# Designing a minibinder for the P27 family phage terminase small subunit

Target sequence: MKKPSLSEIEQSLIEQLEQMGASVDFYKSLVSDYLFYEKQERKMQADIRKRGLTYMAVSAVGKEYEKDNPSVKQAYMYNKQKFQILKDLGLSTDKVKNLDDDEEL

Starting binder: SSQAERNEMIAQALINVILYDPDDDPVWYGKNLVVFFKDVGVDSPLGIRVLKRFGAAIVKLFGGSPEKLERVYSHLNPELARALKKYMREAQ

All structures and binding outcomes here come from computation, and none has been measured.

## Binder helices 1 and 3

Does binding to the target get worse or better with N16->V?

Result: Worse, most likely. On binder helix 1, N16 only grazes target E41 and Q45. Valine rests against Q45, and binder Q12 picks up target Y76, so the contacts do not explain the predicted loss. The starting binder remains the working design.

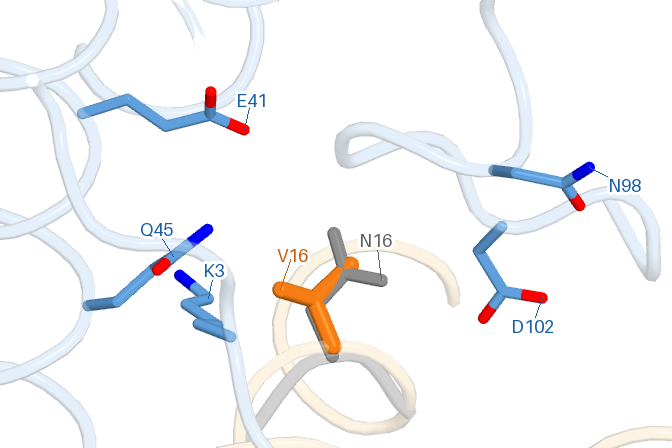
N16->V near target E41 and Q45, with the old side chain in gray, the new one in orange and target residues in blue. The close-ups each come from a single predicted structure, whose polar contacts are dashed; only those that persist from model to model count as bonds in the text.

Is the R53->I candidate worth synthesizing for tighter binding?

Result: Probably not, as predicted binding looks unchanged. Neither arginine nor isoleucine keeps a contact with the target from this helix 3 position, so the charge appears dispensable.

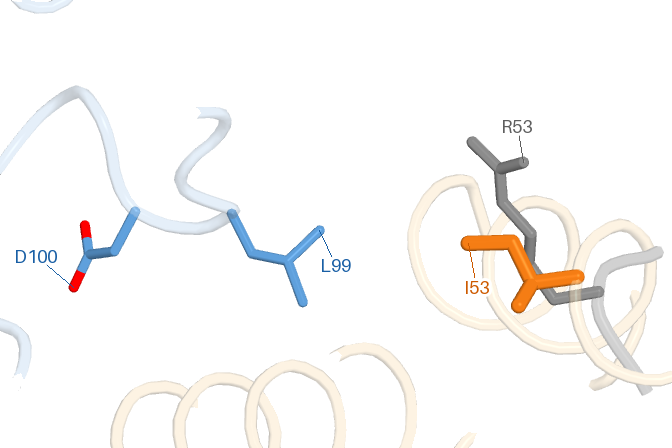
R53->I, shown with target L99 and D100.

What is the likely effect of A11->N?

Result: A large predicted loss in binding. Binder A11, on helix 1, has no lasting target contact, yet with asparagine the binder cannot be placed reliably. Asparagine is larger, more polar and less suited to a helix, so it may disturb the binder's own fold.

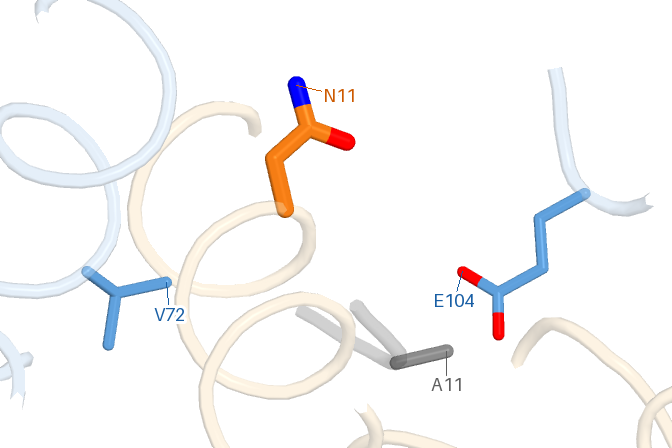
A11->N laid onto the earlier design's pose, with target V72 and E104.

Would swapping the working design for the R53->K candidate improve it?

Result: No, the prediction is a lateral move. Lysine keeps the positive charge and brushes target D102, E103 and L105, while binder W28 gains contact with target I48. These additions seem too marginal to matter.

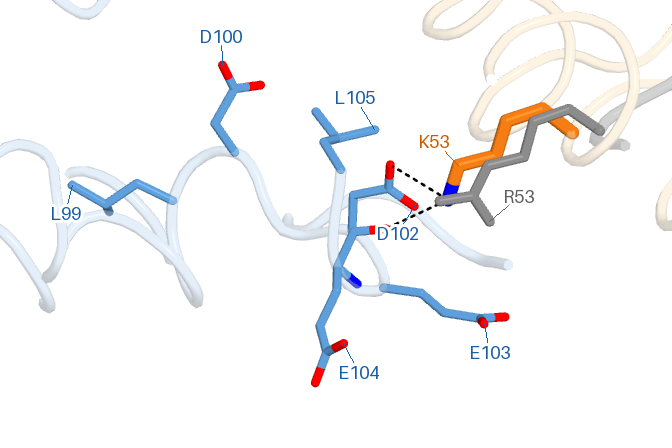
R53->K beside target D102, E103 and L105.

Does E8->Q make binding worse or better?

Result: Most likely neither. This helix 1 position does not engage the target with or without its charge. A salt bridge appears between binder D23 and target R49, but brings no predicted benefit.

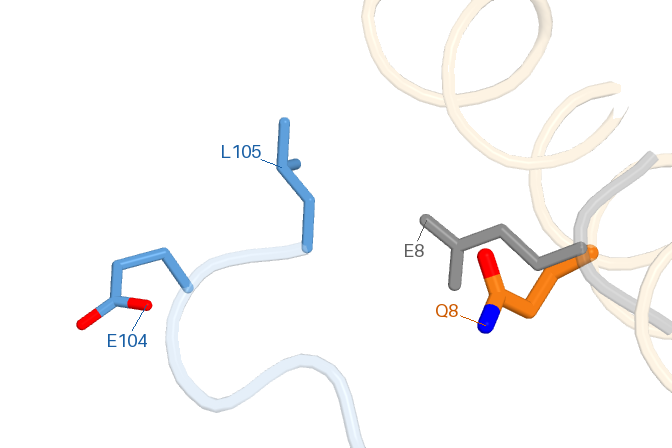
E8->Q, shown with target E104 and L105.

## Charged positions in helices 2 and 3 and the loop

If the goal is tighter binding, is K38->R worth making?

Result: Yes, binding is predicted to improve. On binder helix 2, lysine and arginine both form a salt bridge with E66 on a target strand. Arginine's longer reach and broad guanidinium group may give that pairing better geometry. R38 joins the working design.

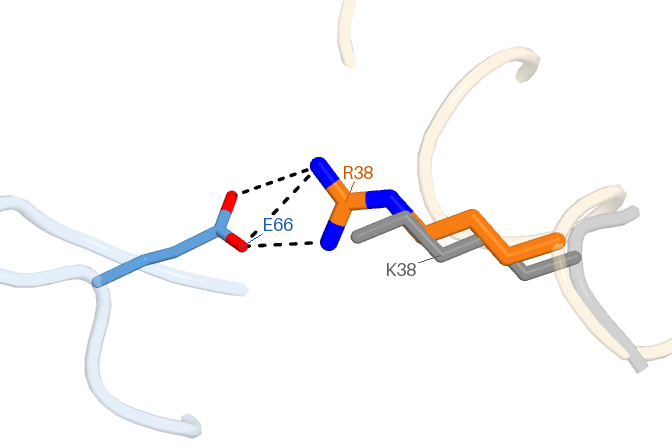
K38->R opposite target E66.

What is R49->K on the binder likely to do?

Result: Likely no real change. Binder R49, on helix 3, only skims target E103, and lysine has no regular partner. So faint a contact probably contributes little.

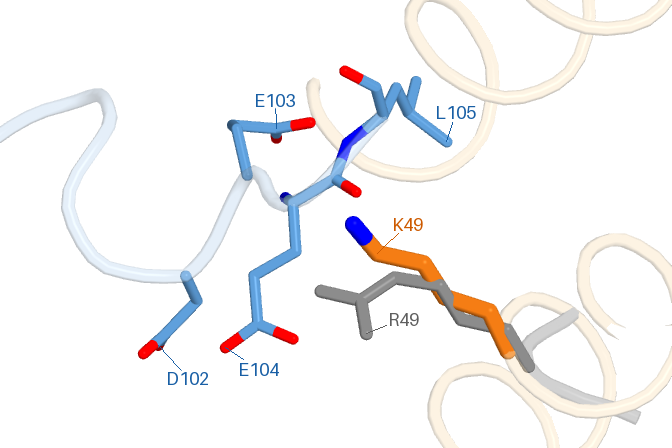
Binder R49->K, with target D102, E103, E104 and L105.

Would adopting D23->W improve the working design?

Result: No, it is a predicted setback. Binder D23 sits in a loop against target R49, as does the tryptophan. Binder W28, however, loses its packing against that arginine and its hydrogen bond to the target I48 backbone, and binder V17 parts from I48.

New contacts from binder E5 to target Y76 and binder Y20 to target K2 do not compensate. The bulky ring may unsettle its neighbours, and it also removes a negative charge beside an arginine.

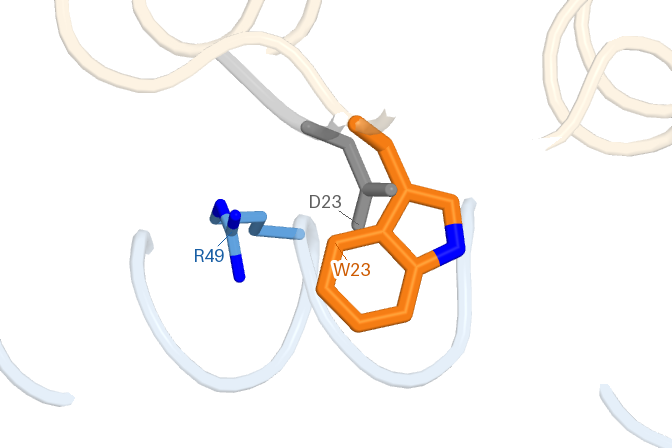
D23->W next to target R49.

## The target's helical face and C-terminal end

Is binding worse or better with M9->Q?

Result: Worse, according to the prediction. From helix 1, binder M9 lies across target V72, K73 and Y76, whereas glutamine keeps only Y76. The binder shifts, and its D21 loses a backbone hydrogen bond to target R49. Flexible, nonpolar methionine probably suits this surface better than an amide does.

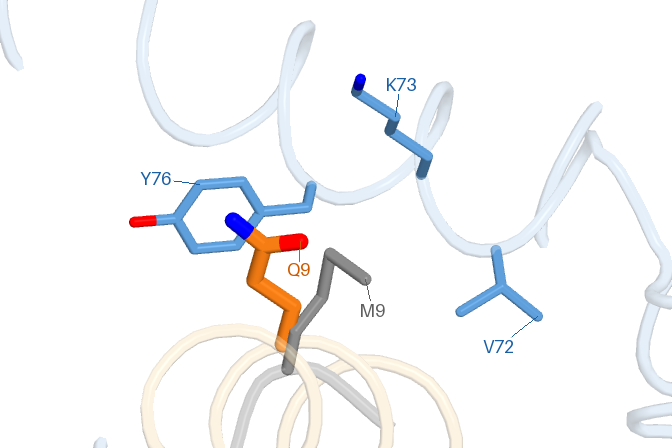
M9->Q facing target V72, K73 and Y76.

Does the R53->Y candidate merit synthesis as a tighter binder?

Result: Yes, it is expected to bind better. Where arginine has no stable partner, tyrosine hydrogen-bonds to target E103 and leans on L105. A ring tipped with a hydroxyl can do both, which may be what isoleucine and lysine lack.

Elsewhere, binder A13 meets target V72 and binder W28 settles on target I48, while binder V17 and Y20 let go of target R49 and M1, respectively. Y53 is carried forward with R38.

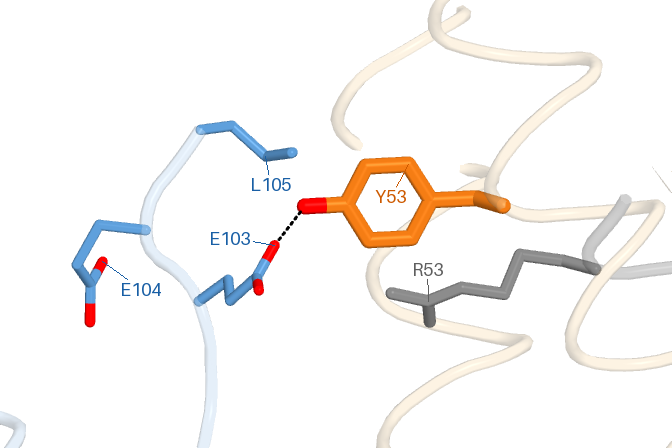
R53->Y beside target E103, E104 and L105.

## Binder helices 1 and 2

What effect should be expected from V35->Q?

Result: Likely a severe loss in binding. Binder V35, on helix 2, presses against L53 in a target loop, and glutamine leaves no trustworthy model of the complex. A longer, polar side chain probably spoils the nonpolar seat for that leucine.

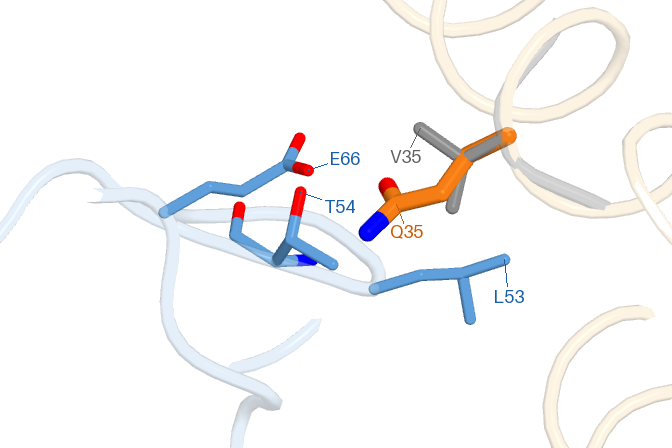
V35->Q laid onto the earlier design's pose, with target L53, T54 and E66.

Would the R6->K candidate be an upgrade on the working design?

Result: No, it is computed to be about level. Either residue forms a salt bridge from helix 1 to target D68, so the two positive groups seem interchangeable here. R6 stays.

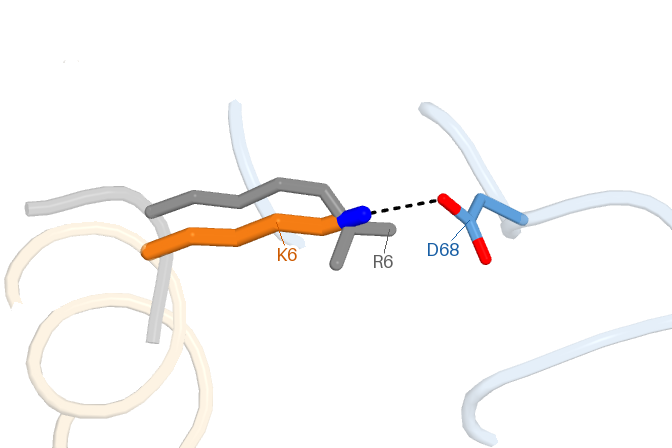
R6->K opposite target D68.

Does L19->E weaken or strengthen binding?

Result: Most likely neither. Binder L19, on helix 1, has no consistent target contact, and glutamate only just reaches target M1. Binder Y29 gains a hydrogen bond to target R49 while binder A13 loses target V72, with no apparent net effect.

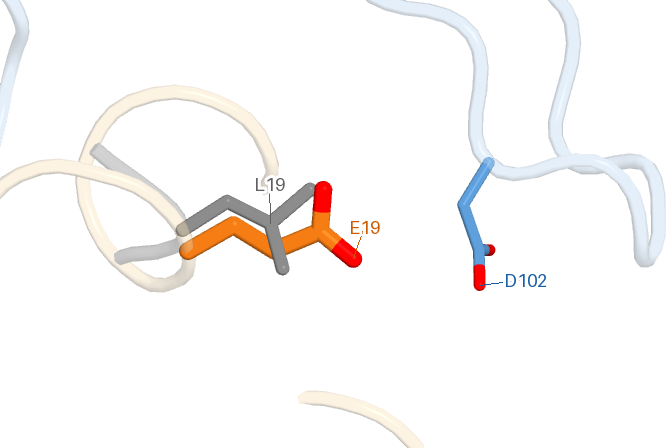
L19->E, shown with target D102.

Is A13->K worth synthesizing to raise affinity?

Result: No, it is predicted to bind far worse. Binder A13, on helix 1, touches target V72. Lysine adds target A75 and Y76 and a salt bridge to E41, but binder I10 loses target V72 and binder W28 loses its packing on target I48. The cost of fitting a long, charged side chain between the helices may outweigh the new contacts.

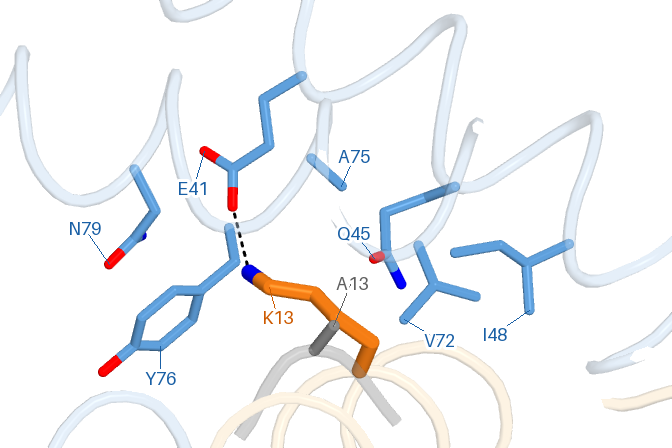
A13->K among target E41, V72, A75 and Y76.

What is the likely consequence of L14->H?

Result: A steep drop in predicted binding. Binder L14 reaches from helix 1 to target L53, and with histidine no dependable binding arrangement emerges. As with V35->Q, the inference is that this target leucine needs its nonpolar partners.

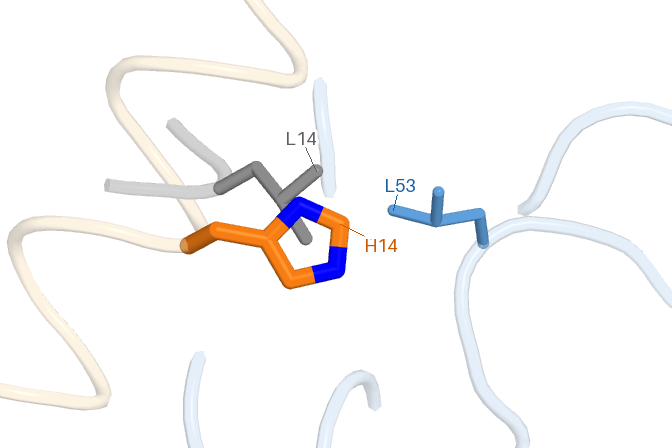
L14->H laid onto the earlier design's pose, with target L53.

## Binder helices 1 and 3 revisited

Would switching to the V17->S candidate improve the working design?

Result: No, a major setback is predicted. Binder V17, on helix 1, nestles against target Q45 and I48. Serine trades this for a hydrogen bond to target R49, and the binder moves. Its I10 and A13 leave target V72, and its W28 loses the hydrogen bond to the target I48 backbone. Valine's nonpolar bulk probably helps hold the helix in place.

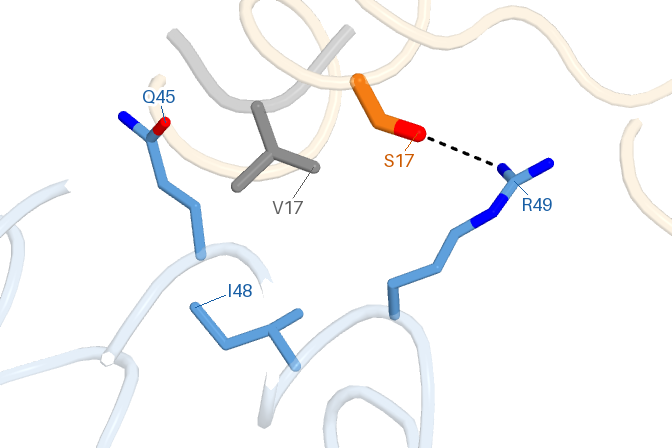
V17->S facing target Q45, I48 and R49.

Does binding get worse or better with Y53->Q?

Result: Worse, most likely. Glutamine holds neither target E103 nor L105, and binder helix 1 loses contact with target V72 and Q45, though it regains target R49. Glutamine can form hydrogen bonds too, so tyrosine's advantage plausibly depends on its ring.

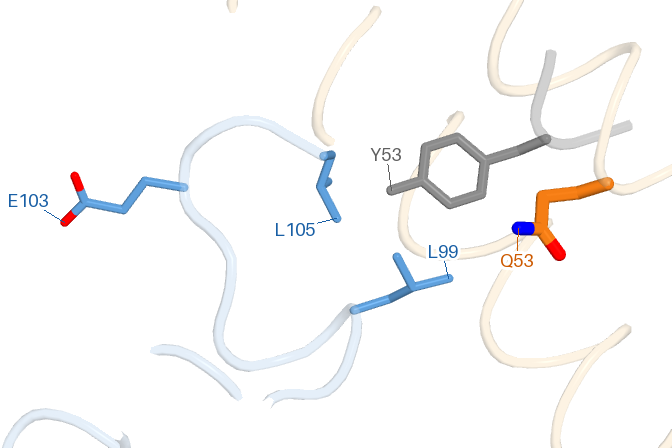
Y53->Q near target L99, E103 and L105.

Is the A13->V candidate worth making for tighter binding?

Result: Yes, the prediction favors it. Valine keeps target V72 and extends to Y76, while binder V17 regains target R49 and binder I10 releases target V72. Unlike lysine, it seems to fill the space with modest bulk and no charge to bury. V13 enters the working design.

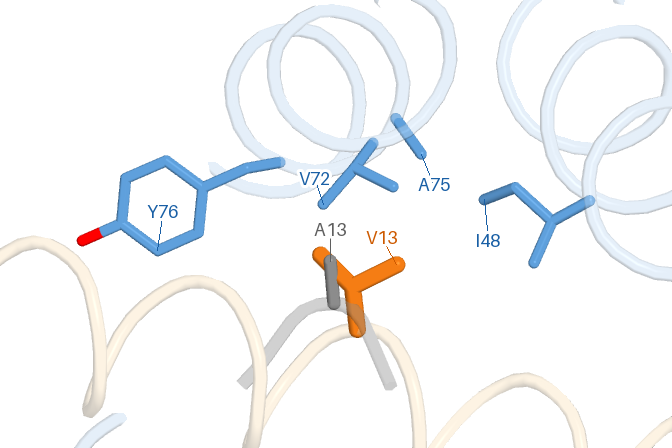
A13->V among target I48, V72, A75 and Y76.

## The whole interface

The best design combines A13->V/K38->R/R53->Y. It is predicted to bind far better than the start, with a confidently modelled interface.

Final sequence: SSQAERNEMIAQVLINVILYDPDDDPVWYGKNLVVFFRDVGVDSPLGIRVLKYFGAAIVKLFGGSPEKLERVYSHLNPELARALKKYMREAQ

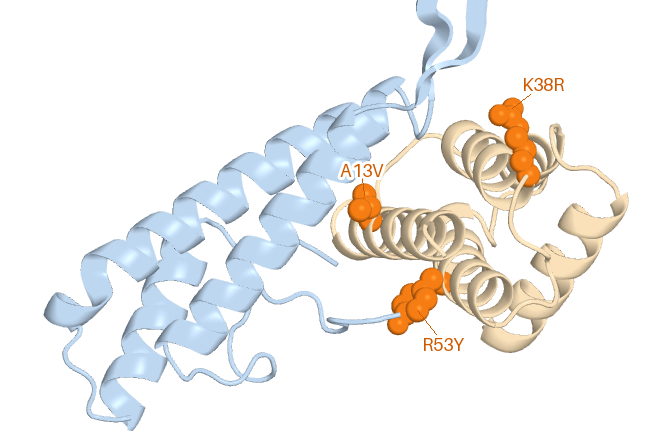
The final complex, with the target in pale blue, the binder in pale orange and side chains that differ from the start as orange spheres.

The predictions favor a nonpolar centre. Binder I10, L14 and V35 gather around target L53, binder M9 and V13 cover target V72, K73 and Y76, and binder V17 meets target Q45, I48 and R49. Of the residues tried at position 13, compact, branched valine does best.

Polar contacts surround this centre. Binder D21, W28 and Y29 engage target R49, and binder N32 hydrogen-bonds to the target L53 backbone. Target D68 accepts arginine or lysine at binder position 6, while target E66 prefers arginine at 38. Tyrosine is favored at binder position 53, although its contacts with the target's C-terminal end are not among the steady ones in the final model.

The predictions argue against polar replacements at binder positions 9, 14, 17 and 35, a long charged side chain at 13, and tryptophan at 23. They also favor A11 over asparagine and N16 over valine, even though A11 and N16 have little contact with the target.